# Fitting a minibinder to LpqN

A tyrosine sits on a helix of lipoprotein LpqN, from Microbacterium, beside a stretch of strands and loops that mixes hydrophobic and acidic side chains. This surface is the target for an 88-residue minibinder. All structures and binding outcomes here come from computation, not measurement.

Target sequence: MPEASFPSAAFPAFPAVSLQHPDEWTPRAVVNTLFAVIDDRGADAFSPNVVAGVTRAVGAVTLEQAAAAVQADIAALNEVAPVDAAQVGFDGTPWFVSEFAHLTEAAGTVIQIIAVTVVESGPFTDVIRVTGTSSPADYEQSLPVIRKIIASTRITAG

Starting binder: GVRVIKVKVPGGRTLVVIILPRSEFSEEAAERLKAELRRLVEEIKREYPERRETTKGKVQNKAKGRYEFIVLAPSEEVERVLEVVRRV

Here is the predicted structure of the unmutated complex.
């Protein structure tokens, strides 16, 4: 009886993703993500956070294509103010990083940073997104921390 | 009253977040402010055609009982934004 499995040669493991965070931030499991780290401010305040996720695509996807997809997602957001976008290196790996603000129903105005990169995984490309979120009320404290967390991201083949 | 939060961002720019509680401000007042902010943004763009800036001062967040706008502008122009807000 033939068997299918994950991980396998046909369906490789996802890349290992790590990042560093301050002691007071807590790793959390979040559905449909790899993980999040959060500075939990309780139910009545916005909690700054960084979320790491992966999407597996069939075939080749370049960093330029992944960046264009991120830019399209940002452009589709309600009432977005784009702030900056650039390709940067984290430990020699190229990432596309986009900073923007937009208005959400749940939290009001948020300031977000999306960093994206691509990893070849056999016949697939794994698109890694690391998204940091802060509020305008706390941005002076939380944005520099979020940028350091995002820049600490390291990817190794699974 | 009106709440204003100023977020300094790279490139000598400031993101100005403007909040009007719905308990204190009408939709008409919020729409007037929105129109005034849009006019100001267009004035700034015309006065500095070589400067690169992006701004959208728009959305009302009715679900939280408030109207909320964001404006991205050169930091040296923030006082002009505040002058518009003060007329509300």
């Amino acid at each position: 009886m033939p068997e299918a499995s994950f991980p396998s040669a046909a369906f490789p493991a996802f890349p290992a993703v790590s990042l560093q965070h301050p002691d007071e931030w807590t790793p959390r499991a979040v559905v449909n993500t790899l993980f999040a780290v959060i500075d939990d401010r309780g139910a009545d305040a916005f909690s700054p956070n960084v979320v790491a996720g992966v999407t597996r695509a069939v075939g080749a996807v370049t960093l330029e294509q992944a960046a264009a997809a991120v830019q399209a997602d940002i452009a589709a957001l309600n009432e977005v103010a784009p702030v900056d976008a650039a390709q940067v290196g984290f430990d020699g790996t190229p990432w596309f990083v986009s900073e923007f603000a937009h208005l959400t129903e749940a939290a009001g105005t948020v300031i977000q940073i999306i960093a994206v990169t691509v990893v070849e995984s056999g016949p697939f490309t794994d698109v890694i997104r690391v998204t940091g979120t802060s509020s305008p009320a706390d941005y002076e404290q939380s944005l520099p921390v979020i940028r350091k967390i995002i820049a600490s991201t390291r990817i190794t083949a699974g | 009253g009106v709440r204003v939060i100023k977020v300094k961002v790279p490139g000598g720019r400031t993101l100005v977040v403007i909040i009007l509680p719905r308990s204190e401000f009408s939709e008409e007042a919020a729409e007037r402010l929105k129109a005034e902010l849009r006019r100001l943004v267009e004035e700034i763009k015309r006065e500095y055609p070589e400067r690169r800036e992006t701004t959208k001062g728009k959305v009302q967040n009715k679900a939280k009982g408030r109207y909320e706008f964001i404006v991205l502008a050169p930091s040296e122009e923030v006082e002009r934004v505040l002058e518009v807000v003060r007329r509300v």

In the starting model, the binder's first strand lies against that tyrosine, target Tyr139, and nearby Pro136. Its other strands reach target residues including Glu79, Val83, Leu103 and Thr109. Each mutant alters the running best binder, initially the starting design, and is compared with it.

## 1. What do Thr54 to Ser and Lys58 to Phe do?

Prediction: The pair is expected to be damaging, so the starting design stays.

Binder Thr54 is a loop residue with no stable target contact, while Lys58, on the third strand, rests against target Glu79. The mutant cannot be placed reliably on the target, so its contacts offer no explanation.

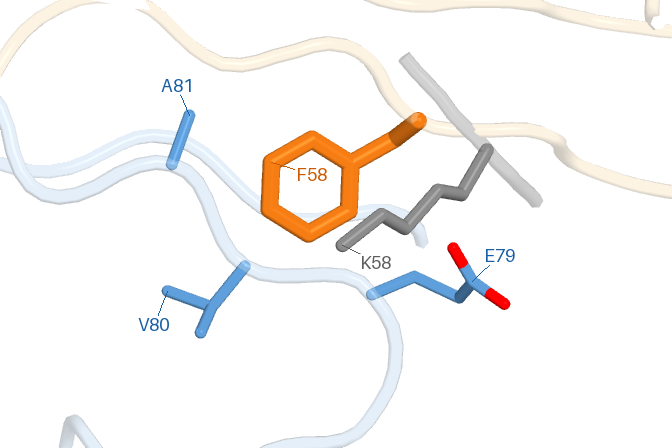
Lys58 to Phe near target Glu79, Val80 and Ala81, with the old side chain gray, the new one orange and target residues blue. These views use one predicted model apiece and draw its polar contacts as dashes; a bond that most other predictions lack is treated as absent in the text.

## 2. How about Lys6 to Ile, Lys8 to Ile and Lys58 to Arg?

Prediction: Computed binding is reduced, and the mutant is dropped.

Binder Lys6 and Lys8 hydrogen-bond to target Tyr139 through their backbones. Isoleucine could in principle do the same, and arginine keeps the positive charge near target Glu79. With no dependable pose for the mutant, the cause remains open.

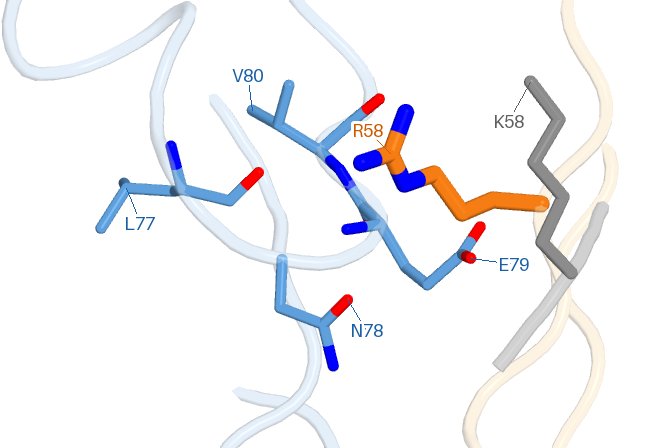
Lys58 to Arg, overlaid on the earlier pose, beside target Leu77, Asn78, Glu79 and Val80.

## 3. What follows from Val7 to Phe and Arg66 to Thr?

Prediction: Modelled binding falls, and neither substitution is kept.

Binder Val7 nestles against target Ile111, Pro136 and Tyr139, while Arg66, on the fourth strand, grazes target Ala107 and Gly108. Phenylalanine may be too bulky for valine's place, though the mutant's placement is too uncertain to confirm this.

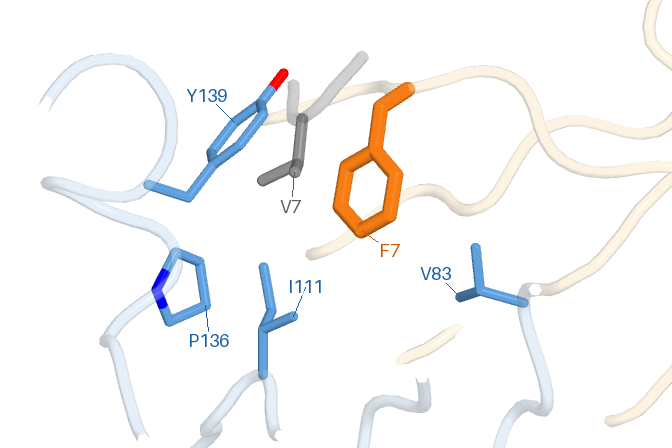
Val7 to Phe among target Val83, Ile111, Pro136 and Tyr139.

## 4. What if Pro10 to Lys accompanies Lys58 to Phe?

Prediction: Computed binding is greatly improved, making this the running best.

In a binder loop, Pro10 only brushes target Val83, whereas Lys10 forms a salt bridge with target Asp84, despite the like charge of target Arg147 nearby. Phe58 touches target Glu79 and Leu103 lightly. Elsewhere, binder Leu15 gains packing on target Ile111 and binder Leu72 on target Ala81, while Lys8 loses its backbone bond.

Because Phe58 also appears in the first mutant, the new charge pair is the likelier explanation, but neither substitution is tested alone.

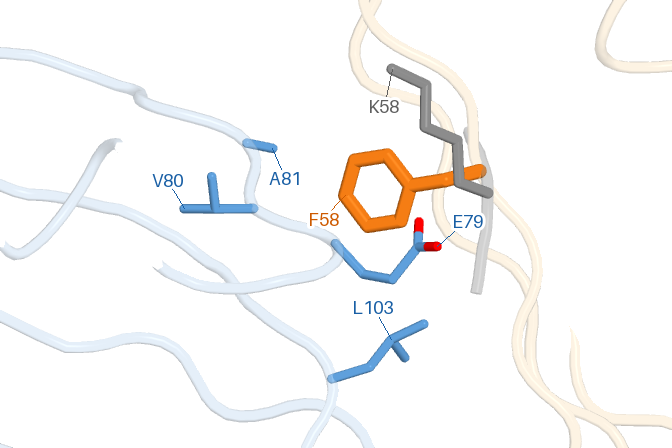
Lys58 to Phe beside target Glu79, Val80, Ala81 and Leu103.

## 5. How do Arg3 to Leu and Ile5 to Leu fare?

Prediction: These substitutions are expected to be damaging and are left behind.

Both lie on the binder's first strand. Position 3 loses its faint contact with target Ala137, and position 5 keeps Ala137 but loses target Pro136. Isoleucine, which branches closer to the backbone, may fit this helix better than leucine.

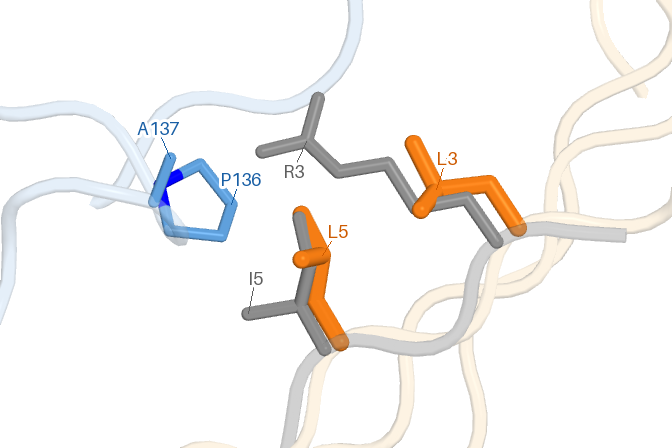
Ile5 to Leu and Arg3 to Leu near target Pro136 and Ala137.

## 6. What happens with Val7 to Leu and Leu72 to Lys?

Prediction: Modelled binding is sharply reduced, so the running best stands.

Beforehand, binder Val7 meets target Pro136 and Tyr139, and Leu72, on the fourth strand, meets target Ala81. No reliable pose emerges afterward. Extra bulk at position 7 or a charge against the nonpolar alanine could be responsible.

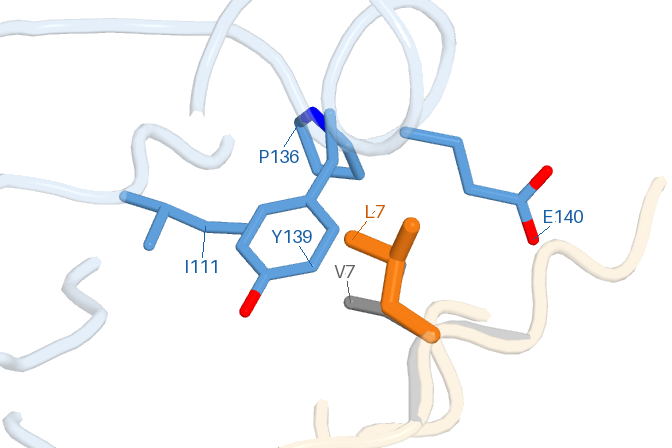
Val7 to Leu, overlaid on the earlier pose, with target Ile111, Pro136, Tyr139 and Glu140.

## 7. What comes of Glu68 to Asp and Ile70 to Val?

Prediction: The pair is computed to be highly damaging and is discarded.

Both fourth-strand side chains become one carbon shorter. Asp68 retains the hydrogen bonds to target Thr109. However, Ile70 sits against target His102, Leu103 and Thr109, whereas Val70 only skims the surface, and binder Leu72 loses target Ala81. Looser packing is a plausible cause.

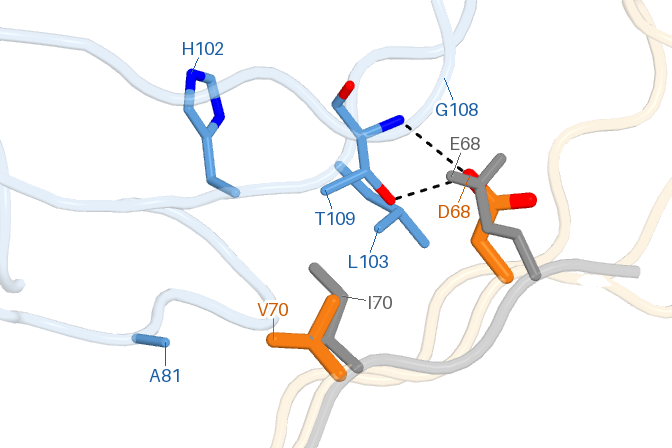
Glu68 to Asp and Ile70 to Val facing target Ala81, His102, Leu103, Gly108 and Thr109.

## 8. What does Val7 to Asn do?

Prediction: This substitution is expected to be advantageous and joins the running best.

Like valine, binder Asn7 lies against target Pro136 and Tyr139, but it also hydrogen-bonds to the Pro136 backbone. Binder Val9 gains contact with target Tyr139, and the backbone of binder Phe58 bonds to target Glu79. The gain belongs to this lone substitution, probably because a compact amide can satisfy a backbone carbonyl without crowding it.

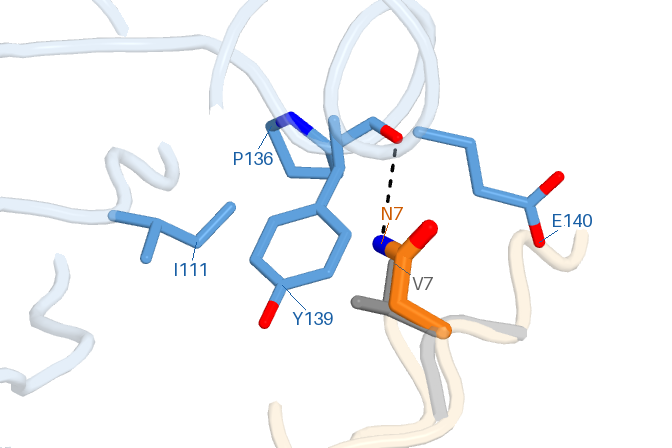
Val7 to Asn with target Ile111, Pro136, Tyr139 and Glu140.

## 9. Where do Val4 to Ile and Ala63 to Pro lead?

Prediction: Computed binding declines, and the mutant is set aside.

Neither binder position, on the first strand and in a loop respectively, holds a lasting target contact before or after. Binder Thr55 and Lys64 even gain contacts, so the interface does not explain the loss.

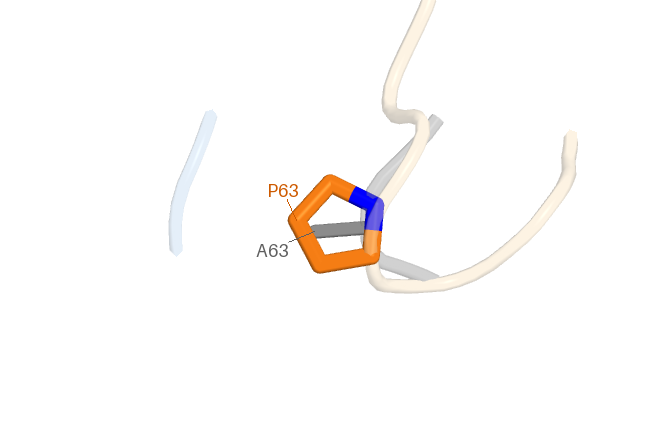
Ala63 to Pro, with no target residue close enough to draw.

## 10. What about Val59 to Gly, Gln60 to Asp and Lys64 to Leu?

Prediction: Modelled binding is improved, and all three carry forward.

On the third strand, Gly59 gives up most of valine's contact with target Leu103, while position 60 stays off the interface. In the loop, Lys64 grazes target Glu105 and Ala106, whereas Leu64 settles against target Ala107. That nonpolar contact may outweigh the lost packing, although the contributions cannot be separated.

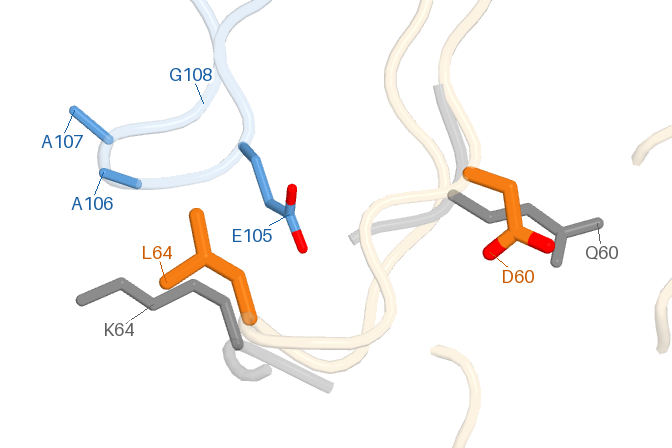
Lys64 to Leu and Gln60 to Asp with target Glu105, Ala106, Ala107 and Gly108.

## 11. How do Asn7 to Tyr, Lys10 to His and Val17 to Tyr perform?

Prediction: Expected binding drops steeply, so none is retained.

Binder Tyr7 reaches new hydrogen-bond partners, target Glu99 and Arg147, but gives up the bond to target Pro136. His10 touches target Asp84 without the salt bridge, and second-strand Tyr17 keeps valine's partners, target Thr109 and Pro136. Binder Leu15 loses target Ala101 and Ile111, suggesting that the large rings disturb neighbouring packing.

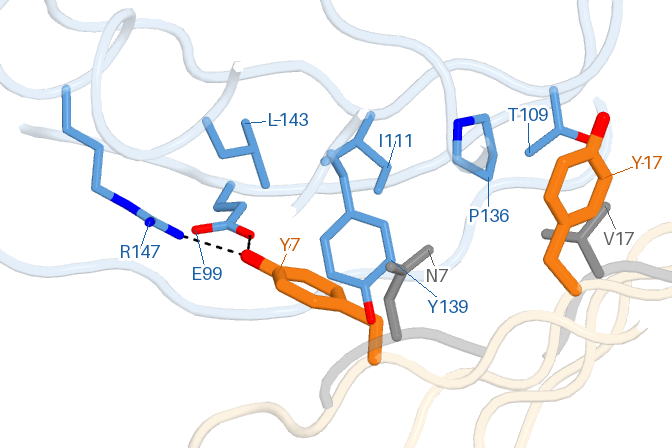
Asn7 to Tyr and Val17 to Tyr among target Glu99, Thr109, Pro136, Tyr139 and Arg147.

## 12. What results from Val9 to Leu, Phe58 to Tyr and Leu64 to Gly?

Prediction: The set is modelled as severely damaging, leaving the running best in place.

Binder Leu9 keeps valine's contacts with target Val83 and Tyr139. Tyr58 trades the backbone bond to target Glu79 for more packing and a bond to target Val80. Gly64, however, loses target Ala107, and binder Asn61 loses its bond to target Glu105. A more flexible, less anchored loop may be the cost.

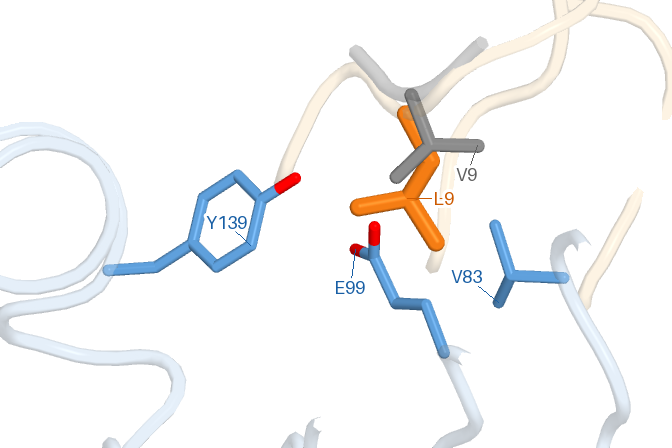
Val9 to Leu beside target Val83, Glu99 and Tyr139.

## 13. What do Arg13 to Met, Leu15 to Phe and Ile70 to Gln bring?

Prediction: Computed binding is greatly reduced, and the mutant goes no further.

On the second strand, Met13 cannot replace arginine's hydrogen bond to the backbone of target Val83, and Phe15 exchanges target Ile111 for Thr109. Polar Gln70 keeps target Thr109 but loses His102 and Leu103. Both the missing bond and thinner hydrophobic packing could contribute.

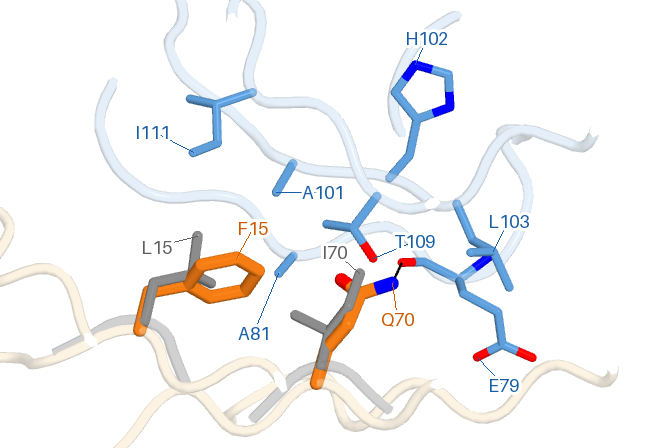
Ile70 to Gln and Leu15 to Phe with target Ala101, His102, Leu103, Thr109 and Ile111.

## 14. How do Asn61 to Ile and Ile70 to Phe compare?

Prediction: The pair is expected to be advantageous, and the mutant becomes the running best.

Third-strand Ile61 gives up asparagine's bonds to the backbone of target Thr104 and Glu105, resting instead on target Gly108. Phe70 leaves target Thr109 but spreads across Glu79, Val80, Ala81, His102 and Leu103. Together with the valine and glutamine mutants, this suggests that position 70 suits a large hydrophobic group, though it never changes alone.

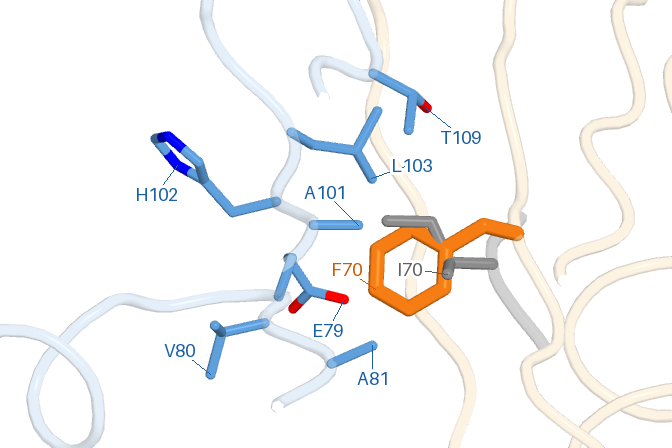
Ile70 to Phe with target Glu79, Val80, Ala81, His102 and Leu103.

## 15. What is the effect of Lys10 to Trp?

Prediction: Modelled binding is essentially unchanged, so the substitution is tolerated but not adopted.

Binder Trp10 still leans on target Asp84, without a salt bridge. The charge pair therefore seems dispensable, perhaps because the broad ring compensates. This cautions against crediting the fourth mutant's gain to charge alone.

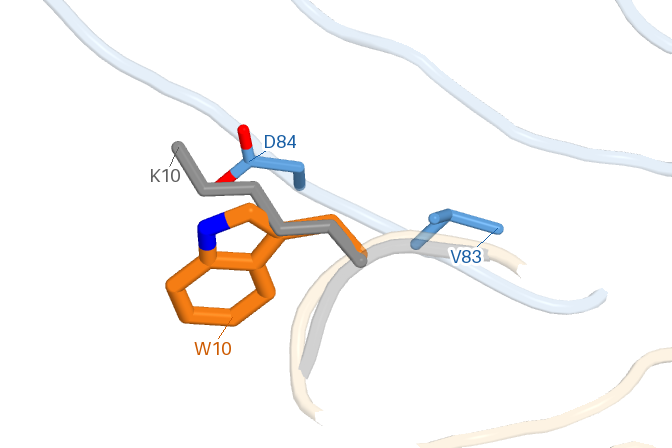
Lys10 to Trp beside target Val83 and Asp84.

## What does LpqN want from a binder?

The overall best is mutant 14, predicted to bind far better than the start. It carries Val7 to Asn, Pro10 to Lys, Lys58 to Phe, Val59 to Gly, Gln60 to Asp, Asn61 to Ile, Lys64 to Leu and Ile70 to Phe.

Final binder: GVRVIKNKVKGGRTLVVIILPRSEFSEEAAERLKAELRRLVEEIKREYPERRETTKGFGDIKALGRYEFFVLAPSEEVERVLEVVRRV

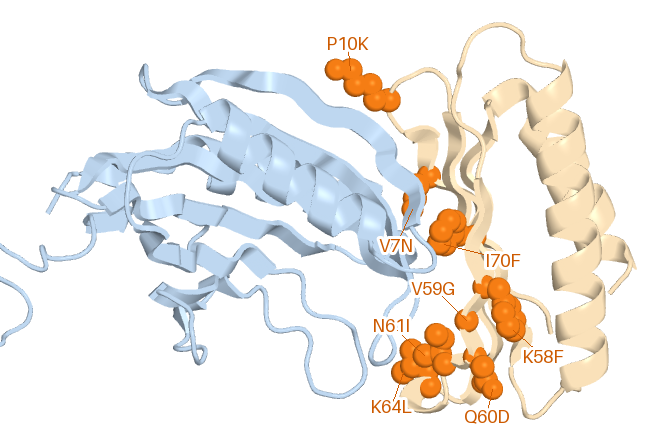
The final complex, with the target pale blue, the binder pale orange and side chains that differ from the start as orange spheres.

The predictions most directly favor a compact hydrogen-bond donor at binder position 7, against target Pro136 and Tyr139. At position 10, either lysine or tryptophan serves to reach target Asp84.

Less directly, they favor an aromatic ring at position 70 spanning target Ala81 and Leu103, leucine at 64 against target Ala107, and nonpolar packing from binder Ile5 and Leu15. Binder Arg13 and Glu68 supply hydrogen bonds to target Val83 and Thr109 respectively.

Judging from combined substitutions, the predictions disfavor bulk at position 7, a small or polar residue at 70, glycine at 64 and lysine at 72.